# Reading a Binder Interface, One Substitution at a Time

The target is a hyphally-regulated cell wall protein N-terminal domain-containing protein from Dikarya, a large group of fungi; the sequence shown may be one domain of it. The binder is an 88-residue minibinder.

Target sequence: MKFATFLTAAAALLSYSNAFTLIVKDDGSEYDGLHLSSYPDGTNYGPVFLSDNNPTDFTYEGTLNVTDDESAALGVYQNQVEIGARADTKVSLHNHVFTYNGTSDCFRACTEVTAYQPGPFILFSKDEEYFAGKGCTPIRLEAAW

Starting binder sequence: MDKEEKMRKLILFARLRSLFDEFVEENAERYAPVAPPGEPPLSTDVVDYISDEDAEMLAEQLAKENNIPLEEARQLMNDLLKYLRFLR

Everything below, structures and outcomes alike, comes from computation; no effect described here has been checked at the bench.

The target site mixes strand and loop residues. Aromatic and greasy side chains, among them Y39, F49, Y116, F121 and L123, sit beside polar ones such as Q78 and Q80, with K134 at one side. The starting binder meets this surface mainly with two helices. From helix 1, K6, K9, L10 and F13 reach Y116, and L10 also touches Y39, F49 and P118. From helix 4, D79 hydrogen-bonds to Y116 and Y83 to Q80, F86 lies against C110, V113 and K134, and L87 meets L123. Between them, L42 and T44 contact Q78.

Each candidate below is the baseline plus the named substitution or substitutions. The starting binder is the first baseline, and a candidate replaces it only if predicted better. Try to guess each answer before reading it.

## 1. R17M

Q: R17 sits on binder helix 1, making only marginal contact with target residues Y77, Q78, Q80 and E82. R17M swaps its positive charge for a neutral, greasy side chain. I need a binder at least as good as the baseline. Does this candidate clear that bar?

A: No, it is predicted to fall far short, and the baseline stays as it is. The model gives no reliable placement for M17, so no new contacts can be read. A likely factor is the loss of a positive charge close to the acidic E82, though the light contacts of R17 alone do not explain so large a drop.

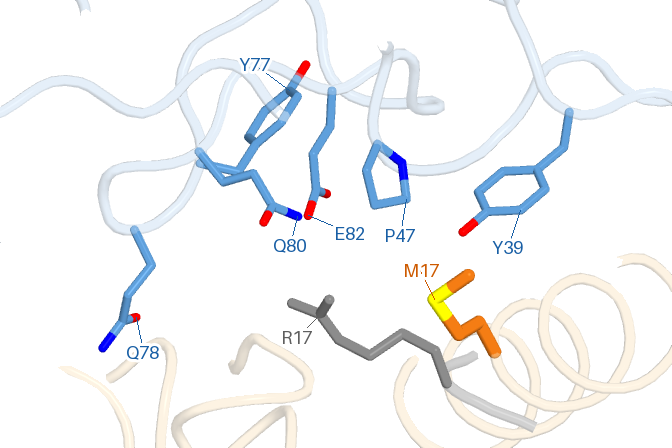
Close-up of R17M with target residues Y39, P47, Y77, Q78, Q80 and E82; the old side chain is gray, the new one orange and the target blue. Dashes in these pictures mark polar contacts in a single prediction; only those that persist from model to model count as bonds in the text.

## 2. K9L

Q: K9, also on helix 1, lies against the target's Y116. K9L removes the charge and leaves a compact, greasy side chain. How would it change the binder's engagement with the target?

A: It is predicted to leave engagement about unchanged, so K9 remains in the baseline. L9 still rests on Y116. Presumably either side chain offers enough hydrocarbon to cover part of that ring, and the charge matters little here.

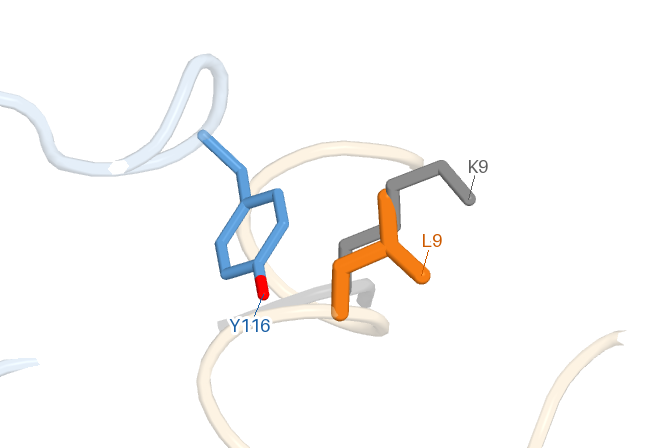
Close-up of K9L beside target residue Y116.

## 3. I11T

Q: I11 is on helix 1 but only grazes the target, at N44. I'm planning to introduce I11T, which puts a smaller, more polar side chain there. What happens to binding?

A: Predicted binding stays about where it is, and the baseline does not change. T11 makes equally slight contact, now with P40 and N44. A residue this marginal to the interface probably has little to gain or lose by such a swap.

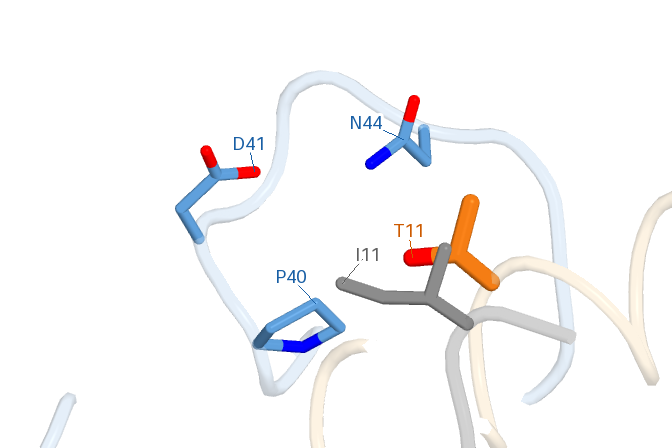
Close-up of I11T with target residues P40, D41 and N44.

## 4. L10F and L42E

Q: Two substitutions arrive together. L10, on helix 1, touches the target's Y39, F49, Y116 and P118, and L10F gives it an aromatic ring. L42, in a loop, rests against Q78, and L42E gives it a negative charge. Is this candidate predicted to be the better binder?

A: Yes, it is predicted better, and both substitutions enter the new baseline. F10 now lies among P47, F49, P118 and F121, while E42 keeps its contact with Q78. Elsewhere, R17 forms a salt bridge with E82, M7 reaches P118, and F86 trades C110 for E112; K82 loses V113. A flat, greasy ring plausibly suits the aromatic and proline surroundings of position 10, but the pair was not separated, so neither substitution can claim the gain.

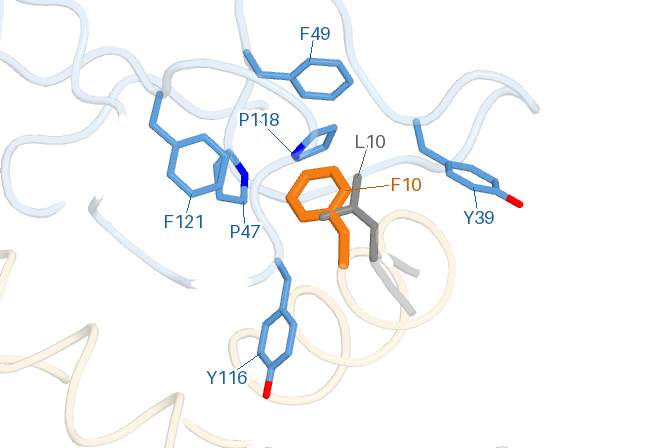
Close-up of L10F with target residues Y39, P47, F49, Y116, P118 and F121.

## 5. L87V and R88V

Q: Near the end of the binder, L87 on helix 4 contacts the target's Q80 and L123, and its backbone hydrogen-bonds to Y130. Its neighbor R88 only brushes Y130. L87V trims the first side chain; R88V replaces a charged one with a small greasy one. Does this candidate at least equal the baseline?

A: No, it is predicted to fall far short, and neither substitution is kept. V87 holds Q80 and the backbone bond to Y130 but loses L123. V88 makes slight contact with Q78, N79 and Y130. The contacts of E42, S43 and T44 with Q78 also vanish. Valine is shorter than leucine, which may explain the lost reach to L123, but this pair cannot say which change does the damage.

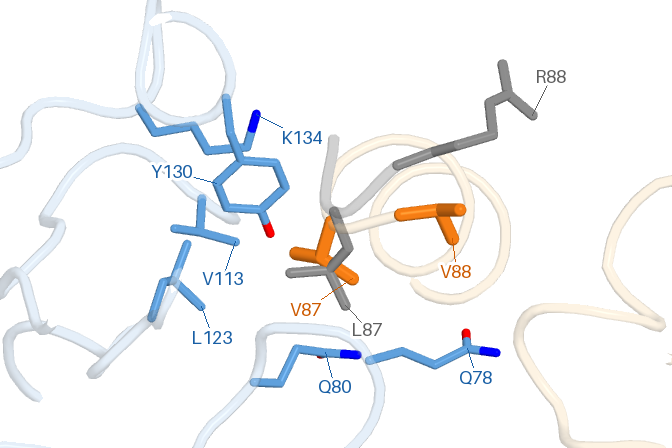
Close-up of L87V and R88V with target residues Q78, Q80, V113, L123, Y130 and K134.

## 6. M7T

Q: M7 on helix 1 lies against the target's Y39, P40 and P118. M7T replaces a long, greasy side chain with a short, polar one. How would that change engagement with the target?

A: Engagement is predicted to be about the same, and M7 stays in the baseline. T7 has no lasting contact with the target, so the contact list would suggest a loss that the prediction does not show. The likely reading is that M7's contacts contribute little on their own.

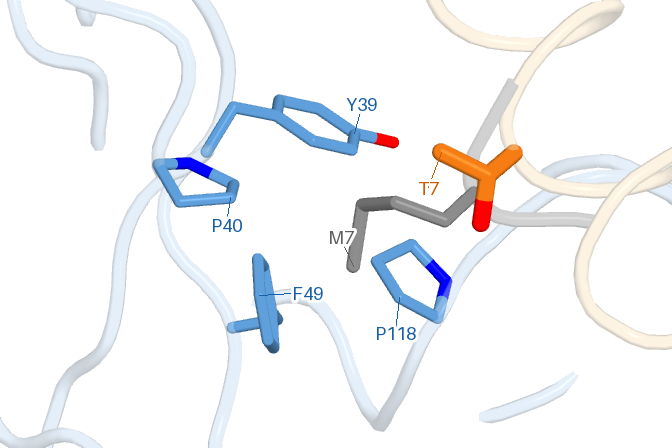
Close-up of M7T with target residues Y39, P40, F49 and P118.

## 7. M7A and Y83M

Q: M7A shortens the same M7, which touches the target's Y39, P40 and P118. Y83M acts on helix 4, where Y83 hydrogen-bonds to Q80 and also lies against Q80, V113 and F121. I'm planning to introduce both. What happens to binding?

A: Binding is predicted to decrease, so the baseline keeps M7 and Y83. A7 still touches Y39, while M83 contacts V113 and T114 but loses Q80 and F121. L87 gains V113; F13 loses T114, F86 loses E112, and S43 loses its backbone bond to Q78. Methionine cannot supply the tyrosine hydroxyl, which may matter opposite the polar Q80. The mild result for M7T points toward position 83, but alanine at position 7 was not tested alone.

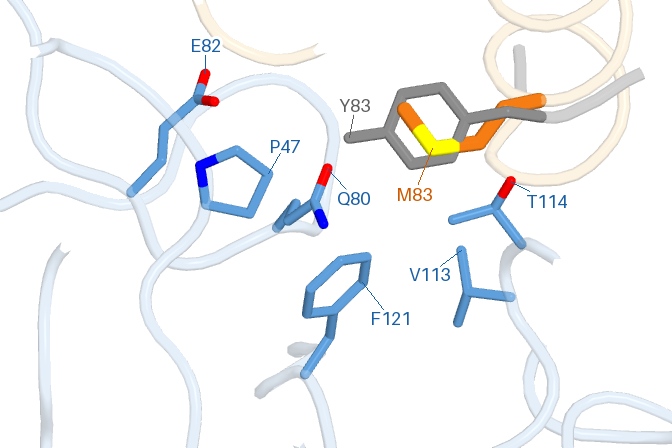
Close-up of Y83M with target residues P47, Q80, E82, V113, T114 and F121.

## 8. F86K

Q: F86 on helix 4 lies against the target's E112, V113 and K134, and its backbone hydrogen-bonds to K134. F86K exchanges an aromatic ring for a long, positively charged side chain. Is this candidate predicted to be the better binder?

A: Yes, it is predicted better, and K86 joins the baseline. The K86 side chain hydrogen-bonds to the backbone of E112, keeps touching V113 and K134, and retains the backbone bond to K134. Y83 also picks up T114. A long side chain with a polar end probably fits this mixed patch, since it can form a hydrogen bond that phenylalanine cannot.

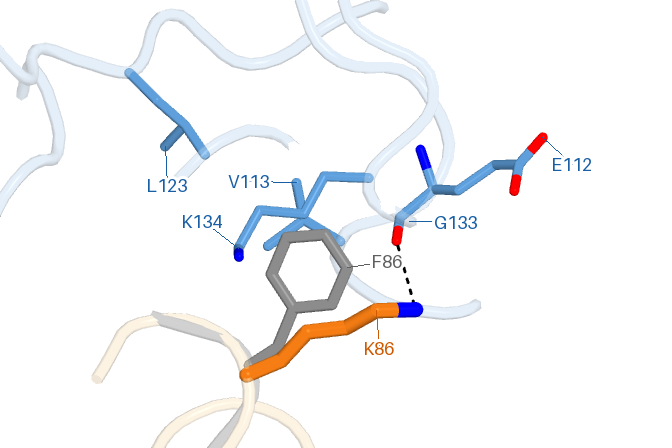
Close-up of F86K with target residues E112, V113, L123, G133 and K134.

## 9. E42Y

Q: E42, in the loop before helix 2, rests against the target's Q78. E42Y replaces its negative charge with a large aromatic side chain. Does the candidate hold level with the baseline or better?

A: Yes, it is predicted to match it, without a gain that would displace E42. Y42 contacts the same Q78. The likely lesson is that this contact does not depend on a charge at position 42.

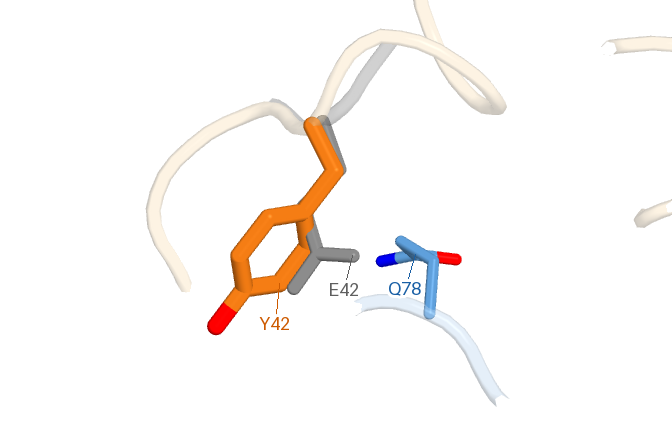
Close-up of E42Y beside target residue Q78.

## 10. K86D

Q: K86 hydrogen-bonds through its side chain to the backbone of the target's E112, touches V113 and K134, and bonds to K134 through its own backbone. K86D puts a short, negatively charged side chain there. How would engagement change?

A: It is predicted to weaken, and K86 stays. D86 manages only slight contact with Y130 and K134. R17 gains Y77 and E42 forms a salt bridge with the target's R86, but E42, S43 and T44 all lose their contacts with Q78. Aspartate is probably too short to replace lysine's reach, and its charge is unhelpful near the acidic E112.

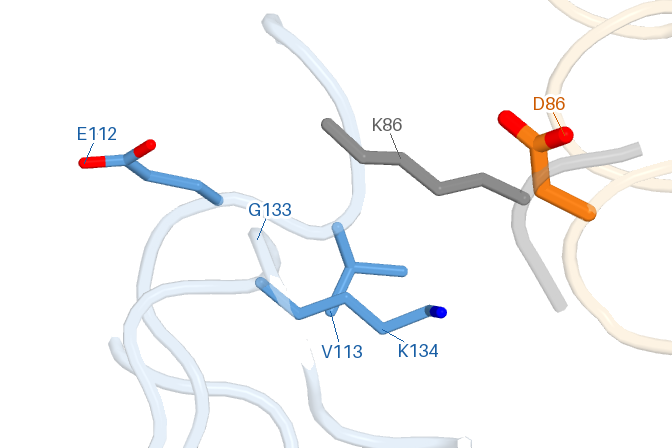
Close-up of K86D with target residues E112, V113, G133 and K134.

## 11. Y83F and K86L

Q: Y83 hydrogen-bonds to the target's Q80 and touches Q80, V113, T114 and F121; K86 holds E112, V113 and K134 as before. Y83F removes only the hydroxyl, and K86L removes the charge and the polar end. I'm planning to introduce both. What happens to binding?

A: Binding is predicted to drop sharply, and the baseline is unchanged. F83 keeps Q80, V113 and F121 but loses the hydrogen bond and T114. L86 still touches V113 and K134 but loses the hydrogen bonds to E112 and K134. Greasy contact largely survives while polar bonds disappear, so the polar groups probably matter here. How the loss divides between the two positions is unknown.

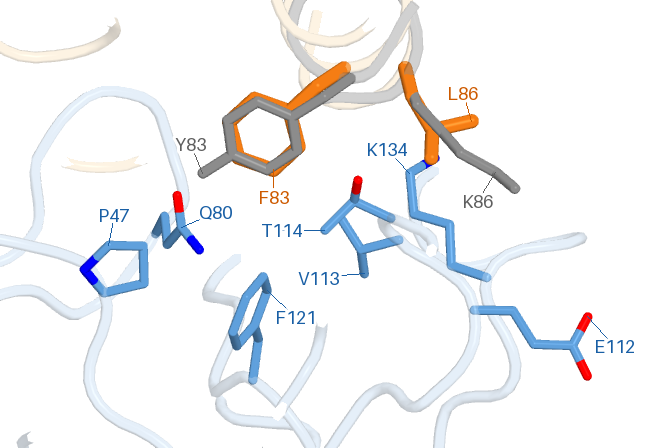
Close-up of Y83F and K86L with target residues P47, Q80, E112, V113, T114, F121 and K134.

## 12. L87R

Q: L87 touches the target's Q80 and L123, with a backbone hydrogen bond to Y130. L87R changes this one residue, trading a greasy side chain for a long, charged one. Is the candidate predicted to be the better binder?

A: No, it is predicted far worse, and L87 stays. Yet R87 looks busy: its side chain hydrogen-bonds to the backbone of Y77 and Q78, touches Q78 and Q80, and forms a salt bridge with E82, while the backbone bond to Y130 remains. E42 also gains a hydrogen bond to Q78. Against that, L123 is lost, as are the backbone bonds from S43 and T44 to Q78 and the contact of K86 with V113. The new contacts do not explain the outcome; a charged group replacing a greasy one beside L123 is a plausible cost.

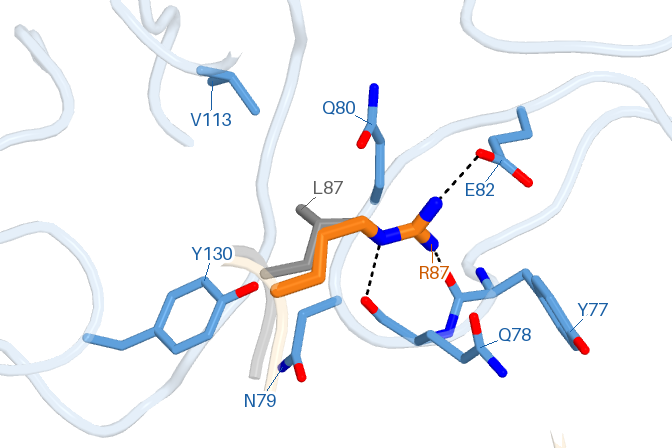
Close-up of L87R with target residues Y77, Q78, N79, Q80, E82, V113 and Y130.

## 13. T44G

Q: T44 on helix 2 meets the target's Q78 through a backbone hydrogen bond, a further hydrogen bond and side-chain contact. T44G deletes the side chain. I need a binder no worse than the baseline. Does this one qualify?

A: Yes, it is predicted to match the baseline, which nonetheless keeps T44. G44 retains the backbone bond to Q78 and loses the rest; S43 loses its own backbone bond to Q78. The side chain of T44 therefore seems to add little that the prediction can detect.

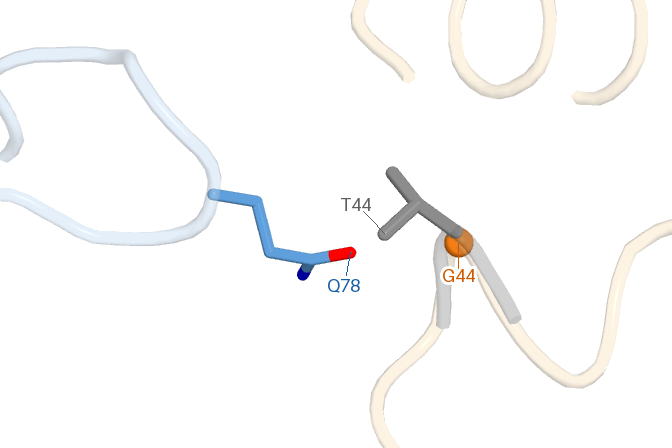
Close-up of T44G beside target residue Q78.

## 14. R17Q and R88Y

Q: R17 now forms a salt bridge with the target's E82, while R88 only brushes Y130. R17Q keeps a polar side chain but drops the charge; R88Y brings in an aromatic ring. How would the pair change engagement?

A: It is predicted to weaken engagement greatly, and both arginines stay. Neither Q17 nor Y88 has a dependable modelled position, so their contacts cannot be described. Glutamine is neutral and cannot form the salt bridge with E82, a likely part of the loss, but the share due to R88Y is unresolved.

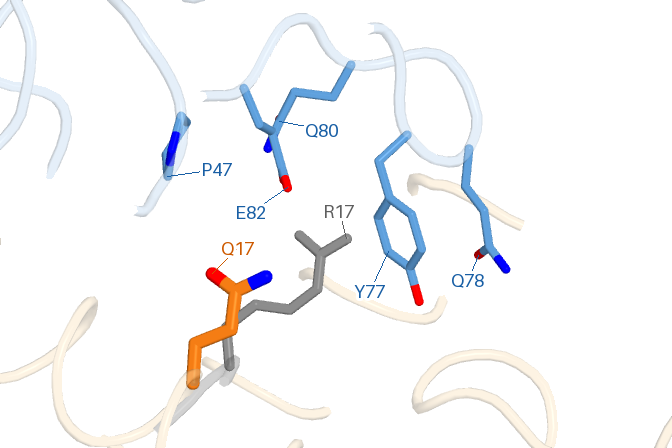
Close-up of R17Q with target residues P47, Y77, Q78, Q80 and E82.

## 15. F10Y and L87Y

Q: F10 lies among the target's P47, F49, P118 and F121. L87 touches Q80 and L123 and bonds through its backbone to Y130. F10Y adds a hydroxyl to the ring; L87Y replaces leucine with a bulkier aromatic. I'm planning to introduce both. What happens to binding?

A: Predicted binding falls steeply, and the baseline holds. The model is unsure where Y10 and Y87 sit, so no new contacts can be trusted. Both changes bring a polar hydroxyl to greasy surroundings, which may be unfavorable, but the pair does not show which one matters more.

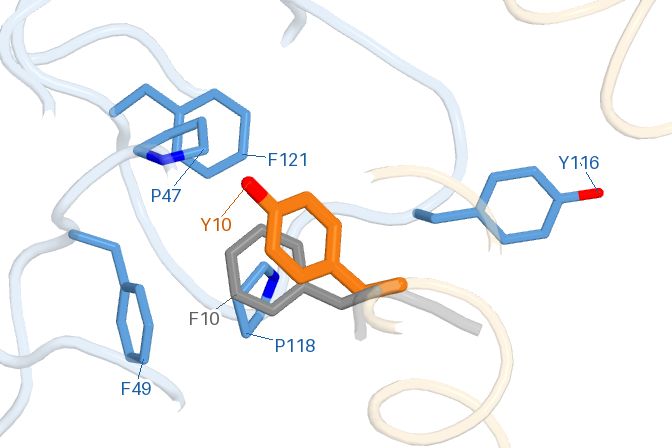
Close-up of F10Y with target residues P47, F49, Y116, P118 and F121.

## 16. F13I and D21Y

Q: F13 on helix 1 rests against the target's T114 and Y116; D21, further along, just grazes Q78. F13I gives up the aromatic ring, and D21Y exchanges a negative charge for one. Is this candidate predicted to be the better binder?

A: No, it is predicted comparable, and neither substitution is adopted. I13 has only faint contact with T114, and Y21 has no stable contact. R17 gains a hydrogen bond to Q80 and L87 gains V113, while S43 and T44 lose their hydrogen bonds to Q78. These gains and losses may offset one another, but the contacts do not settle it.

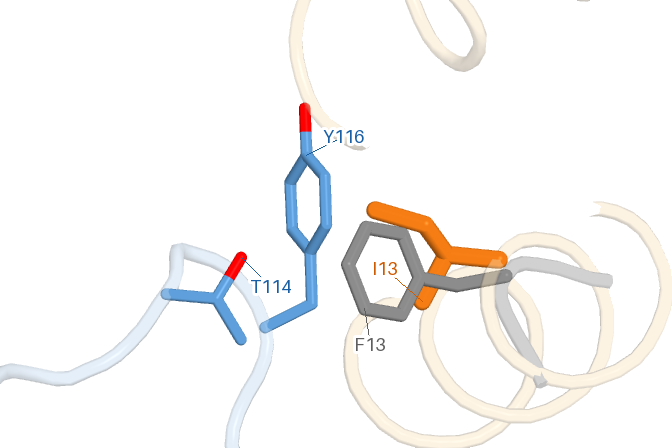
Close-up of F13I with target residues T114 and Y116.

## 17. S18F and E42N

Q: S18 on helix 1 makes slight contact with the target's Y45, and E42 rests on Q78. S18F adds a large aromatic side chain; E42N keeps polarity but removes the charge. Does this candidate reach the baseline's level?

A: Yes, it is predicted to match it, and the baseline continues unchanged. F18 makes fuller contact with Y45, and N42 stays on Q78. S43 loses its backbone bond to Q78, and T44 loses one of its two hydrogen bonds there. The added aromatic contact brings no visible net benefit, perhaps because of those losses.

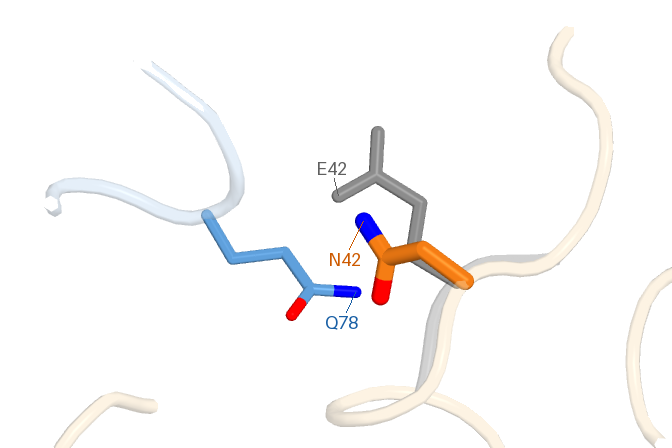
Close-up of E42N beside target residue Q78.

## 18. K6L

Q: K6, near the start of helix 1, lies against the target's Y116 and Q117. K6L replaces its charged side chain with a greasy one. How would this change engagement?

A: It is predicted to strengthen engagement, and L6 enters the baseline. L6 touches the same two residues, so the contact list does not explain the gain. A plausible reason is that an uncharged, greasy side chain is more at ease against the Y116 ring.

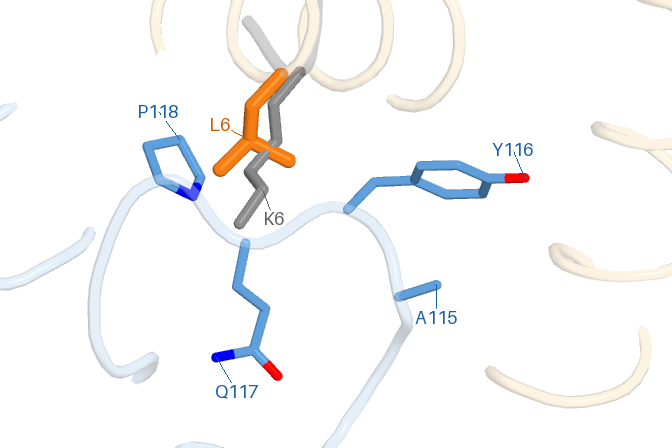
Close-up of K6L with target residues A115, Y116, Q117 and P118.

## 19. L6E

Q: L6 now rests against the target's Y116 and Q117. L6E puts a negative charge at the same position. I'm planning to introduce it. What happens to binding?

A: Binding is predicted to decrease, so L6 stays. E6 loses Y116 and only skims Q117. A charged side chain is probably a poor replacement for a greasy one beside that aromatic ring.

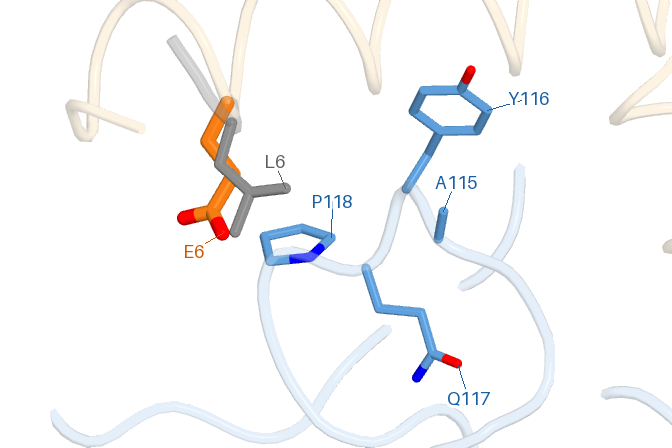
Close-up of L6E with target residues A115, Y116, Q117 and P118.

## The overall best

The best design is the baseline carrying K6L, L10F, L42E and F86K. It is predicted far better than the starting binder.

Final binder sequence: MDKEELMRKFILFARLRSLFDEFVEENAERYAPVAPPGEPPESTDVVDYISDEDAEMLAEQLAKENNIPLEEARQLMNDLLKYLRKLR

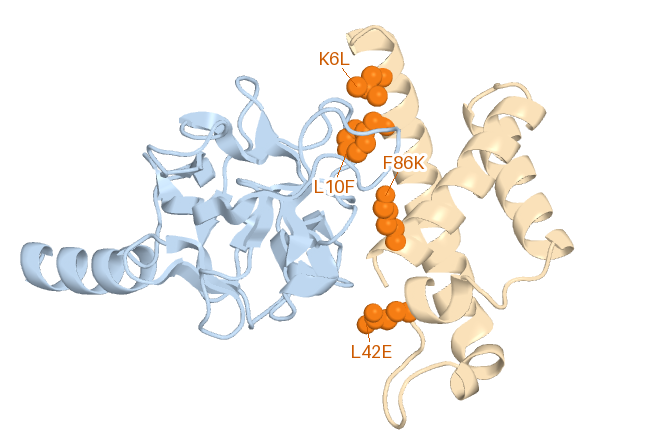
The whole final complex, with the target pale blue, the binder pale orange and the side chains that differ from the start as orange spheres.

## What this target wants from a binder

The predictions favor a greasy helix 1 face against the target's aromatic and proline patch. Position 6 does best with leucine beside Y116, and glutamate there is best avoided. Position 10 appears to suit phenylalanine among P47, F49, P118 and F121, although its gain came together with L42E and its tyrosine variant was tested only alongside L87Y.

Position 17 favors arginine, close to E82. Methionine alone is predicted far worse, and glutamine fails in a pair, so a positive charge is the safer choice.

On helix 4, position 87 favors leucine near Q80 and L123. Arginine alone is predicted far worse despite its many polar contacts, a reminder that more contacts need not mean a better binder. Valine and tyrosine also do badly, each in a pair. Position 86 favors lysine, which can reach the backbone of E112; aspartate is predicted worse, and leucine fares badly alongside Y83F. Position 83 probably wants tyrosine, with its hydrogen bond to Q80 and contact with F121, but both of its replacements were tested in pairs.

Other positions look forgiving. Position 9 accepts lysine or leucine, position 7 accepts threonine, position 11 accepts threonine, and position 44 accepts glycine. At position 42, glutamate and tyrosine come out level, and asparagine does too when paired with S18F. The predictions favor leaving the sensitive positions intact and using the tolerant ones for other design needs.